Tuning a minibinder against V-type proton ATPase subunit G 3

Our target is V-type proton ATPase subunit G 3, from jawed vertebrates.

Here is the target sequence: MTSQSQGIQQLLQAEKRAKDKLDEAKKRKGKRLRQAKEEAVAETDQYRMQMEKDFRLKQAKIMGSQSHLSDEIEEQTLEKIKELNGSYNKCMESVIKQLLSMVCDMKPEVHVNYRATN

And here is the starting binder: SEEEKIEKIIKKIEALQKLEKPNKKLMKLAEKLSDGNLNSEQLIDFIRDFEELPEEFEEIQKELEEIS

This is the structural model for those sequences.
């Protein structure tokens, strides 16, 4: 048996039961309203950024410098995608590292490692 | 054609904007993990939210690959 998996599961189960009931009752009504507000704000910001980029692309079409401007916009877009992917992967590695560190901190002491062969 | 090129660029911009949402969620989760001791309840909620991010992110990346 692995002390790591048993200790973590017992801890998670015990605290999950006690806290789930309390938090579900308290948070259900407030959470739904807050989520709707947060989603509306985030959606509005995304919509505004989308409109801004669409406007820039349409403006580039109208101005008639088509070949170089569209190439520049594509390069900038690809660079932002690359930056976002890099940021995501770096955060993922950091989170995974921290989760593994928390698991390692939970390993039991070897104080009773049967230092006597009694 | 130039029109097809511009449509692909617009779709890439739309995909980029979709990627910002799971990226922000991941950064918030990373802050919660860094800032303090999560109790077991908070850790369960964290893991559930964290497990959803790779699927959300990969789905959008798949859309992005289909544009090219």
């Amino acid at each position: 048996m692995t002390s790591q998996s048993q200790g973590i599961q017992q801890l998670l189960q015990a605290e999950k039961r006690a806290k789930d009931k309390l938090d579900e009752a308290k948070k259900r009504k407030g959470k739904r309203l807050r989520q709707a507000k947060e989603e509306a704000v985030a959606e509005t910001d995304q919509y505004r950024m989308q409109m801004e980029k669409d406007f820039r692309l349409k403006q580039a079409k109208i101005m008639g410098s088509q070949s170089h401007l569209s190439d520049e916009i594509e390069e900038q877009t690809l660079e932002k995608i690359k930056e976002l992917n890099g940021s995501y992967n770096k955060c993922m590695e950091s989170v995974i590292k921290q989760l593994l560190s928390m698991v390692c901190d939970m390993k039991p002491e070897v104080h009773v490692n049967y230092r006597a062969t009694n | 054609s130039e029109e097809e090129k511009i449509e692909k660029i617009i779709k890439k911009i739309e995909a980029l904007q979709k990627l910002e949402k799971p990226n922000k969620k991941l950064m918030k989760l990373a802050e919660k993990l860094s800032d303090g001791n999560l109790n077991s309840e908070q850790l369960i909620d964290f893991i559930r939210d964290f497990e959803e991010l790779p699927e959300e992110f990969e789905e959008i990346q798949k859309e992005l690959e289909e544009i090219s």

Nothing here is measured; every structure and every effect is a computed prediction.

We begin with Leu26Ser and Leu53Ile. Leu26, on the binder's first helix, rests against the target's Tyr88, Cys91 and Met92, while Leu53, on the second, just grazes Tyr88. Relative to the starting design, the swaps make the predicted interaction much weaker. No reliable bound arrangement emerges. A small, polar serine is presumably poor cover for that greasy patch, though Ile53 may contribute too. We keep the starting design.

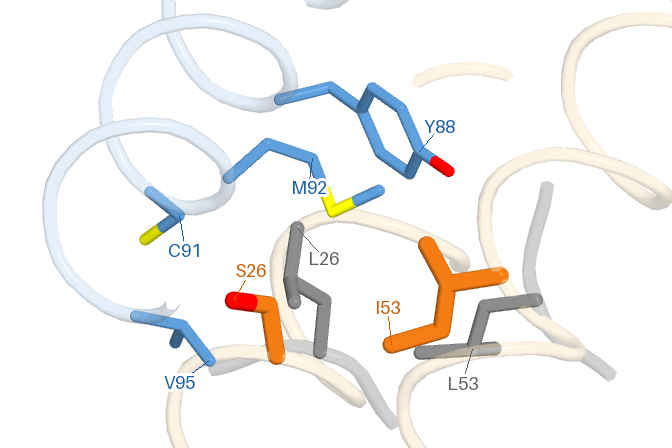
Leu26Ser and Leu53Ile by target Tyr88, Cys91, Met92 and Val95, with old side chains gray, new ones orange and target residues blue. Here and below, any dashes link polar atoms that lie close in one sampled model; some don't hold up in repeat predictions, and the text doesn't count them.

Next come Glu2Lys, Leu16Phe, Leu26Gly and Phe46Trp. Besides Leu26's patch, these involve the target's Ser67 and Ser70, brushed by Glu2; Lys80 and Ile81, met by Leu16; and Val95 and Leu99, met by Phe46. Put simply, this variant is predicted to stick far less tightly. Its placement is uncertain. Glycine removes a side chain and tends to loosen helices, but any of the swaps could be responsible.

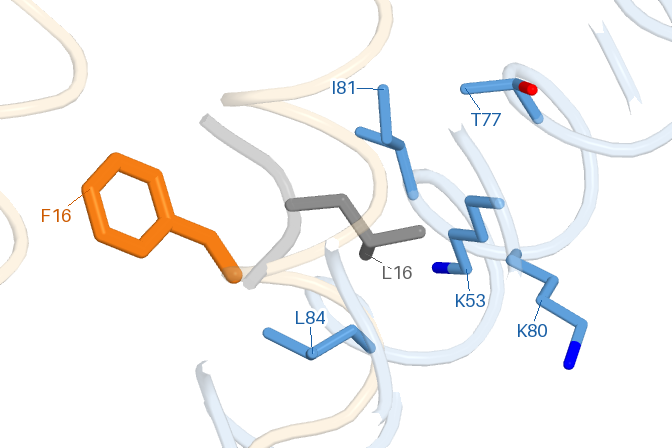
Leu16Phe near target Thr77, Lys80, Ile81 and Leu84.

Now take Gln17Gly and Leu26Gln. Gln17 has no lasting contact, and Leu26 still covers target Tyr88, Cys91 and Met92. These swaps probably leave the binder holding on much less tightly, the modelling says. Again it finds no convincing fit. Glutamine has leucine's reach but a polar tip, which suggests the patch wants hydrocarbon, although the glycine could also weaken the helix.

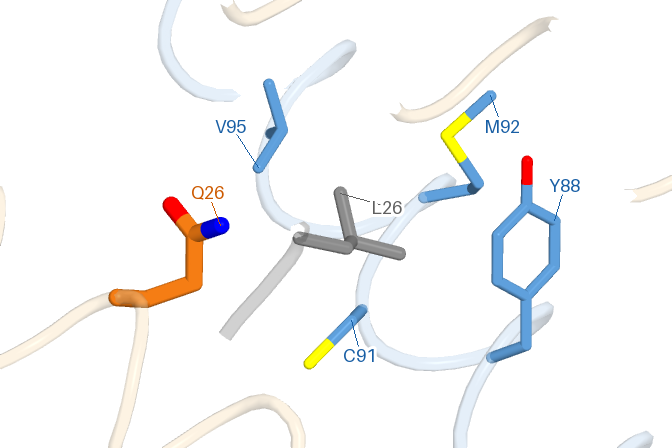
Leu26Gln beside target Tyr88, Cys91, Met92 and Val95.

Consider Lys8Arg with Leu26Val. Lys8 makes no regular contact, and Leu26 sits on that same target patch. Compared with the starting design, the pair makes the predicted interaction stronger. Val26 keeps Tyr88, Cys91 and Met92, and Arg8 finds no steady partner. The binder's Pro22 now reaches target Tyr88 and its Lys12 reaches Leu78, while its Phe57 leaves Leu84. A shorter, still nonpolar side chain may let the helix settle better, though the arginine's share is unknown. We carry both swaps forward.

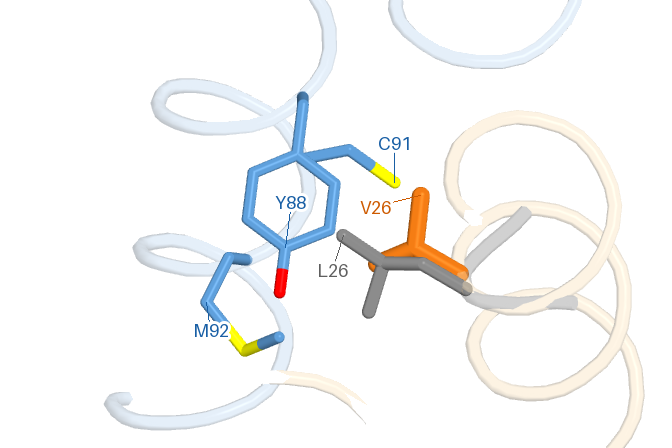
Leu26Val against target Tyr88, Cys91 and Met92.

We turn to Leu19Met and Asn23Arg, on the first helix. Leu19 lies against target Ile81 and Leu84, and Asn23 against Leu84. In short, the binder is predicted to stick less tightly than the best design so far. Met19 keeps the same partners and Arg23 adds Tyr88, but the contacts just gained by the binder's Lys12 and Pro22 vanish. Perhaps the longer side chains nudge the helix out of its seat. We keep neither.

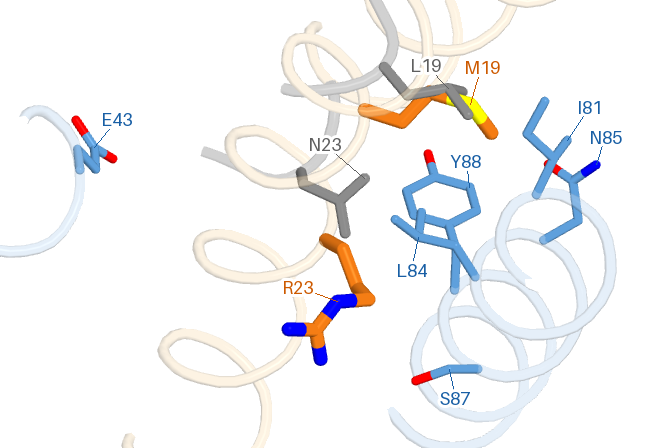
Asn23Arg and Leu19Met near target Ile81, Leu84, Ser87 and Tyr88.

Here we pair Leu16Phe with Phe46Tyr. Leu16 nestles among target Gln50, Lys80, Ile81 and Leu84, and Phe46 covers Val95 and Leu99. The likely result, by computation, is a much looser hold. The binder shifts, Phe16 keeps all but Gln50, and Tyr46 has no stable contact. A hydroxyl may be unwelcome on that nonpolar surface, or the ring at 16 may displace the binder.

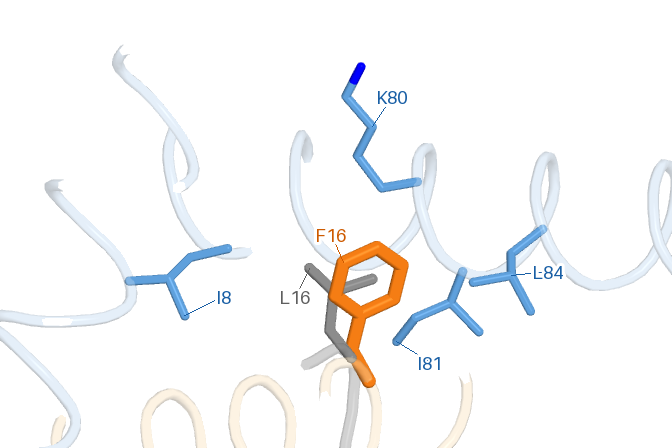
Leu16Phe among target Lys80, Ile81 and Leu84.

Then we have Leu33Glu and Ser34Lys. Leu33 touches target Val95, Gln98, Leu99 and Met102, while Ser34 has no consistent partner. Against the best design so far, the predicted interaction is neither stronger nor weaker. The binder docks differently, with Glu33 meeting target Cys91 and hydrogen bonding to Ser94, and Lys34 unengaged. The charge seems to be accommodated by moving, so we cannot conclude that the original site accepts it. The swaps are not retained.

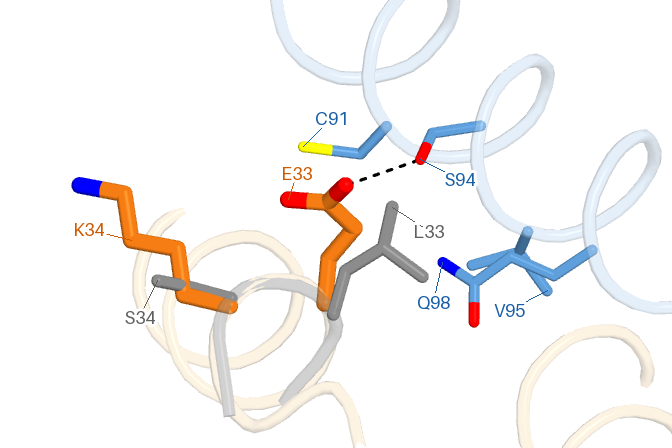
Leu33Glu and Ser34Lys near target Cys91, Ser94, Val95 and Gln98.

The next variant combines Glu7Gln, Leu16Phe, Phe46Val and Gln61Met. The binder's Glu7 forms a salt bridge with target Lys61, and its Gln61 hydrogen bonds to target Asn85; Leu16 and Phe46 sit as before, around Ile81 and Leu99 respectively. Put simply, we get a binder predicted to stick less tightly. Gln7 loses the bridge, Met61 touches Asn85 without the hydrogen bond, Val46 only skims Leu99, and Phe16 trades target Gln50 for Tyr47. The lost polar links are plausible costs, but phenylalanine at 16 is also a recurring suspect.

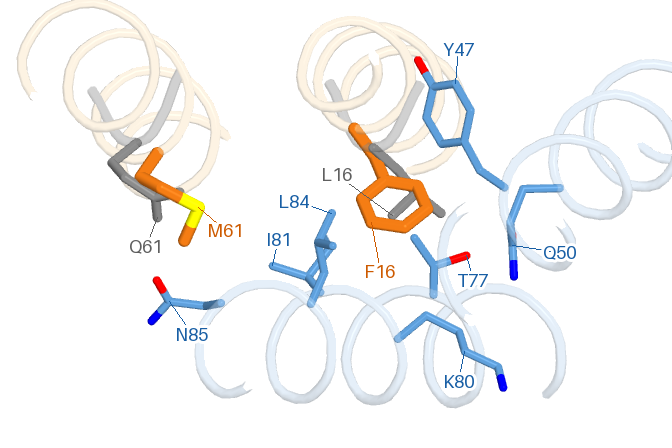
Leu16Phe and Gln61Met with target Tyr47, Lys80, Ile81, Leu84 and Asn85.

Now for Glu2Gln, Leu19Gln, Glu51Val and Phe57Gly. Glu2 hydrogen bonds to target Ser65, Leu19 meets Ile81 and Leu84, Glu51 brushes Asn113, and Phe57 lies against Asn85 and Tyr88. These probably leave the binder attached far less tightly, according to the model. No trustworthy complex forms. Making position 19 polar and deleting the ring at 57 would each strip away nonpolar contact, and we cannot separate them from the other swaps.

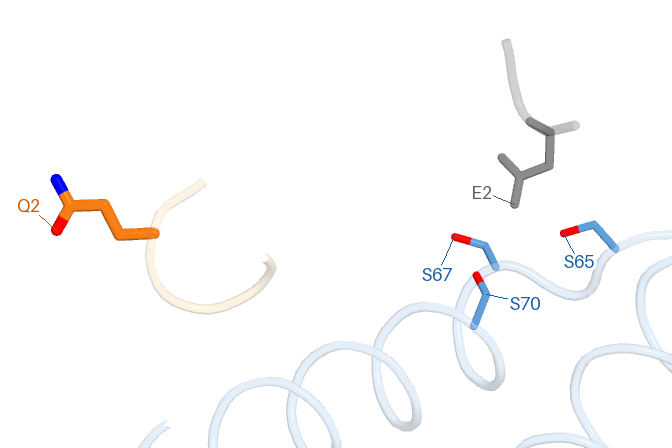
Glu2Gln near target Ser65, Ser67 and Ser70.

Let us look at Gln17Asn and Leu64Lys. Gln17 lightly touches target Tyr47 and Met51, and Leu64, late in the binder's second helix, leans on target Ile81. Relative to the best design so far, the predicted interaction becomes much weaker. The binder has no well-defined position. A charge beside isoleucine is a reasonable explanation, though asparagine is also a poorer helix former than glutamine.

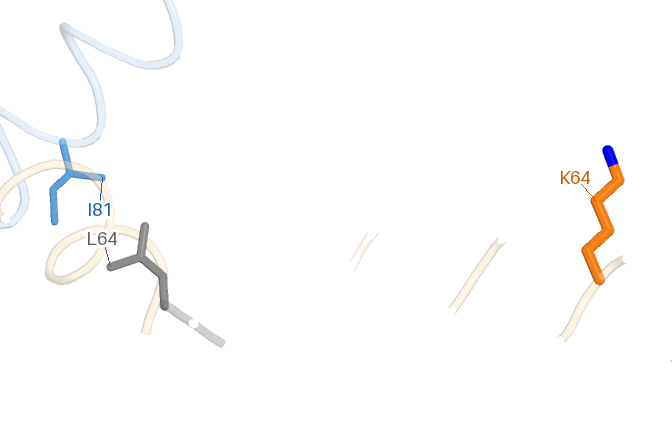
Leu64Lys next to target Ile81.

We move to Glu2Gly and Phe57Tyr. Glu2 has its hydrogen bond to target Ser65, and Phe57 its contact with Asn85 and Tyr88. Simply put, the modelled binder sticks much less tightly. There is no dependable structure to inspect. Position 57 may need a ring without a hydroxyl, but each swap there has come with the loss of Glu2, so either could matter.

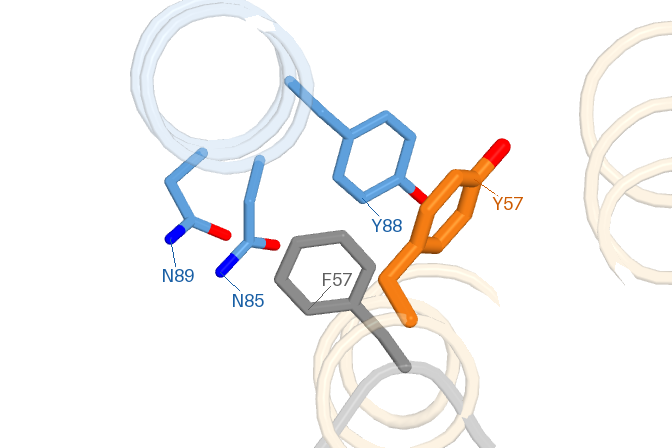
Phe57Tyr beside target Asn85, Tyr88 and Asn89.

Next are Lys12Leu, Asn37Gly, Leu43Ile and Pro54His. Lys12 forms a salt bridge with target Glu74 and touches Leu78. Asn37, in the binder's loop, has no steady partner. Leu43 skims target Leu99, Met102 and Met106, and Pro54 skims Tyr88 and Met92. Together the swaps probably leave the binder holding more tightly, the prediction says. In a shifted pose, Leu12 meets target Leu78 and Ile81, Ile43 settles on Met102, and His54 hydrogen bonds to Tyr88 and touches Met92. Gly37 stays unengaged, while the binder's Arg8 takes over the bridge to Glu74. The gain may come from adding nonpolar contact without giving up that charge pair, and removing a helical proline could help too. All four go forward, with the credit shared.

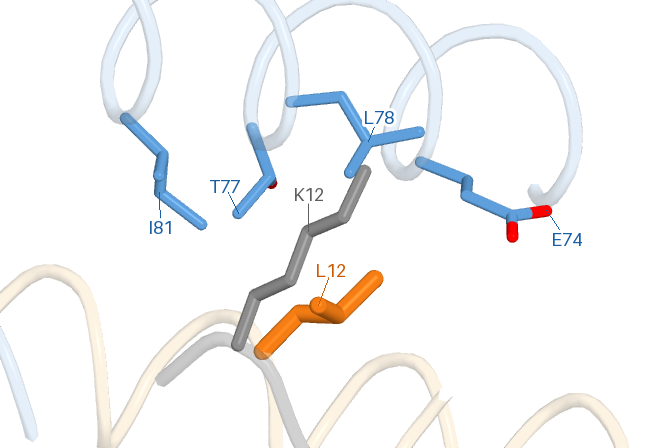
Lys12Leu near target Glu74, Thr77, Leu78 and Ile81.

Consider now Pro22Ile and Phe50Ala. Pro22 touches target Tyr88, and Phe50 spreads over Met92, Val95 and Ile96. Compared with the best design so far, the swaps make the predicted interaction stronger. Ile22 keeps Tyr88, Ala50 keeps only Met92, and the binder's Phe46 leaves Val95 and Leu99, although its Leu38 gains Met102. These contacts do not readily explain the improvement. Replacing proline may steady the first helix, or losing the ring may relieve crowding. We adopt both.

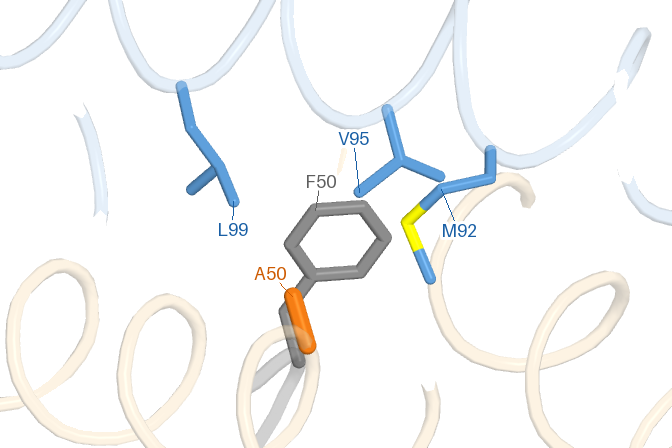
Phe50Ala by target Met92, Val95 and Leu99.

Here come Ile44Leu and Leu64Val, both on the second helix. Ile44 makes no lasting target contact, and Leu64 rests on target Ile81. In plain terms, the binder is predicted to stick about as before. Leu44 remains unengaged, and Val64 only just reaches Ile81. Set beside the lysine variant, this suggests that staying nonpolar matters more at 64 than full contact. We keep neither swap.

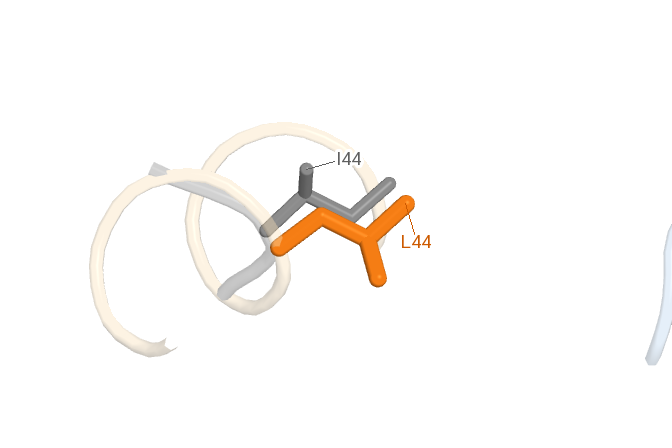
Ile44Leu, with no target residue near enough to draw.

Now take Ile6Met and Ile44Met. Ile6 grazes target Ala60 and Gly64, and Ile44 again has no partner. Most likely, the modelled binder holds just as tightly. Neither methionine engages the target, and the binder's Glu2 loses a hydrogen bond to target Ser70 at no evident cost. These positions appear peripheral, and the design stays as it is.

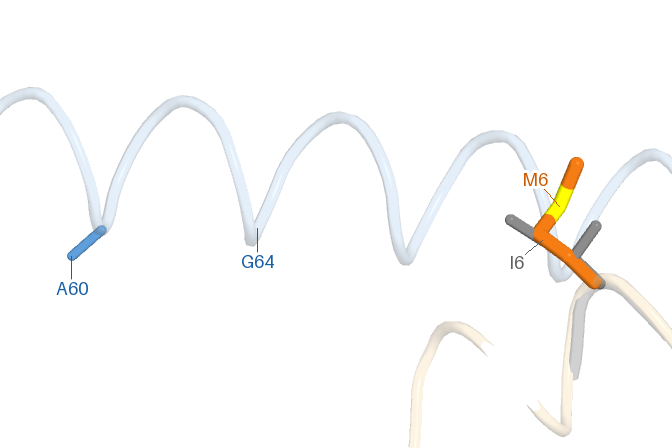
Ile6Met near target Ala60 and Gly64.

We then have Glu2Gln, Leu16Asp, Lys24Tyr and Val26Phe. Glu2 touches target Gly64 and Ser67 and hydrogen bonds to Ser70. Leu16 meets target Thr77, Lys80, Ile81 and Leu84, Lys24 has no regular partner, and Val26 covers Tyr88, Cys91 and Met92. Relative to the best design so far, the predicted interaction is weaker. The pose moves, and Asp16 retains only Lys80. Phe26 adds Val95, Gln2 bonds to the backbone of target Gly64, and Tyr24 stays free. A short, charged side chain at 16 seems the likeliest cost, though the bulk at 26 may count too.

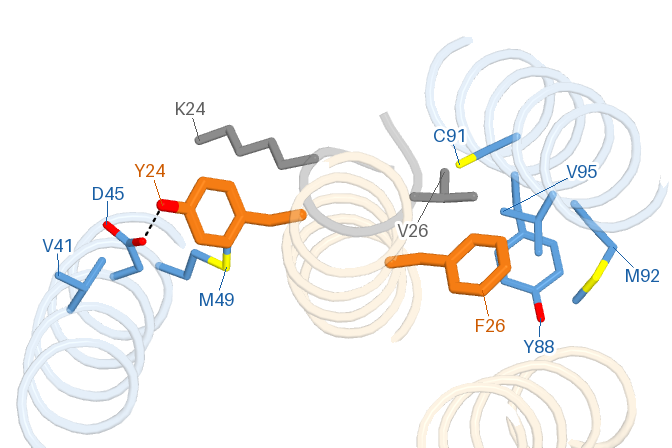
Val26Phe and Lys24Tyr, with target Tyr88, Cys91, Met92 and Val95 among the residues drawn.

Let us try Leu12Phe, Leu16Ala, Leu19Phe and Glu51Arg. All three leucines touch target Ile81, with Leu12 also reaching Leu78, Leu19 reaching Leu84, and Leu16 spanning Thr77 to Leu84. Glu51 has no stable contact. Put simply, the binder is predicted to stick less tightly. As it shifts, Phe12 trades Ile81 for Glu74 and Thr77, Ala16 keeps only Ile81, Phe19 keeps its partners, and Arg51 stays free. The binder's Asn23 also loses a hydrogen bond to target Ser87. Larger neighbors apparently cannot make up for shrinking position 16.

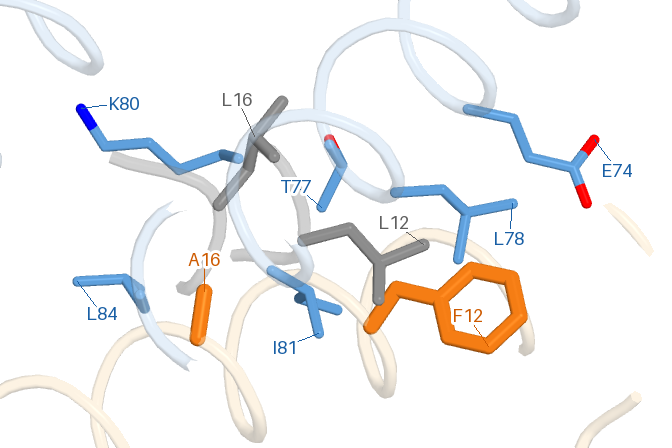
Leu12Phe and Leu16Ala along target Glu74, Thr77, Leu78, Lys80, Ile81 and Leu84.

The best design overall therefore carries Lys8Arg, Lys12Leu, Pro22Ile, Leu26Val, Asn37Gly, Leu43Ile, Phe50Ala and Pro54His. Its interface is modelled with confidence, and it is predicted to bind far better than the starting design.

Its sequence is: SEEEKIERIIKLIEALQKLEKINKKVMKLAEKLSDGGLNSEQIIDFIRDAEELHEEFEEIQKELEEIS

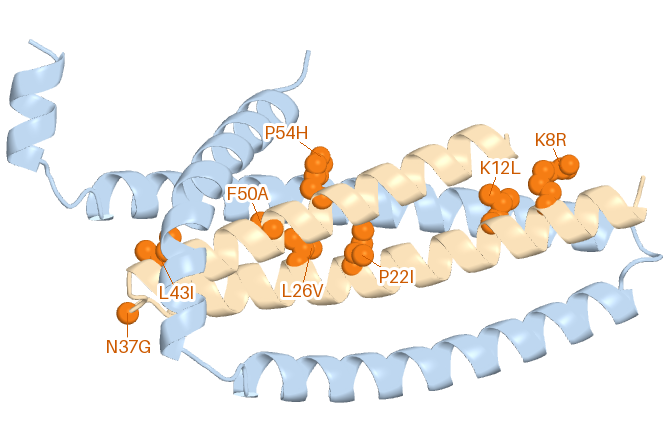
The whole final complex, with the target pale blue, the binder pale orange and the changed side chains as orange spheres.

So what does this target want? Remembering that the swaps always came in groups, the predictions favor medium-sized nonpolar side chains along its long helical face. That means leucines at binder positions 12, 16 and 19 around target Leu78, Ile81 and Leu84, and Ile22 and Val26 by target Tyr88, Cys91 and Met92. The binder's Leu33, Leu38, Ile43 and Ile47 extend the cover across target Val95 to Met106. Its Phe57 lies against Asn85 and Tyr88, position 64 stays nonpolar, and alanine is enough at 50.

Around that core, the favored design has polar links: binder Lys5 and Arg8 to target Asp71 and Glu74, and binder Asn23, His54 and Gln61 to target Ser87, Tyr88 and Asn85, respectively. Binder positions 6 and 44 tolerate the nonpolar alternatives tried. The predictions argue against glycine or polar residues at 26, lysine at 64, and the replacements tried for Leu16, Leu19 and Phe57. They favor side chains that fit this surface over ones that simply add bulk.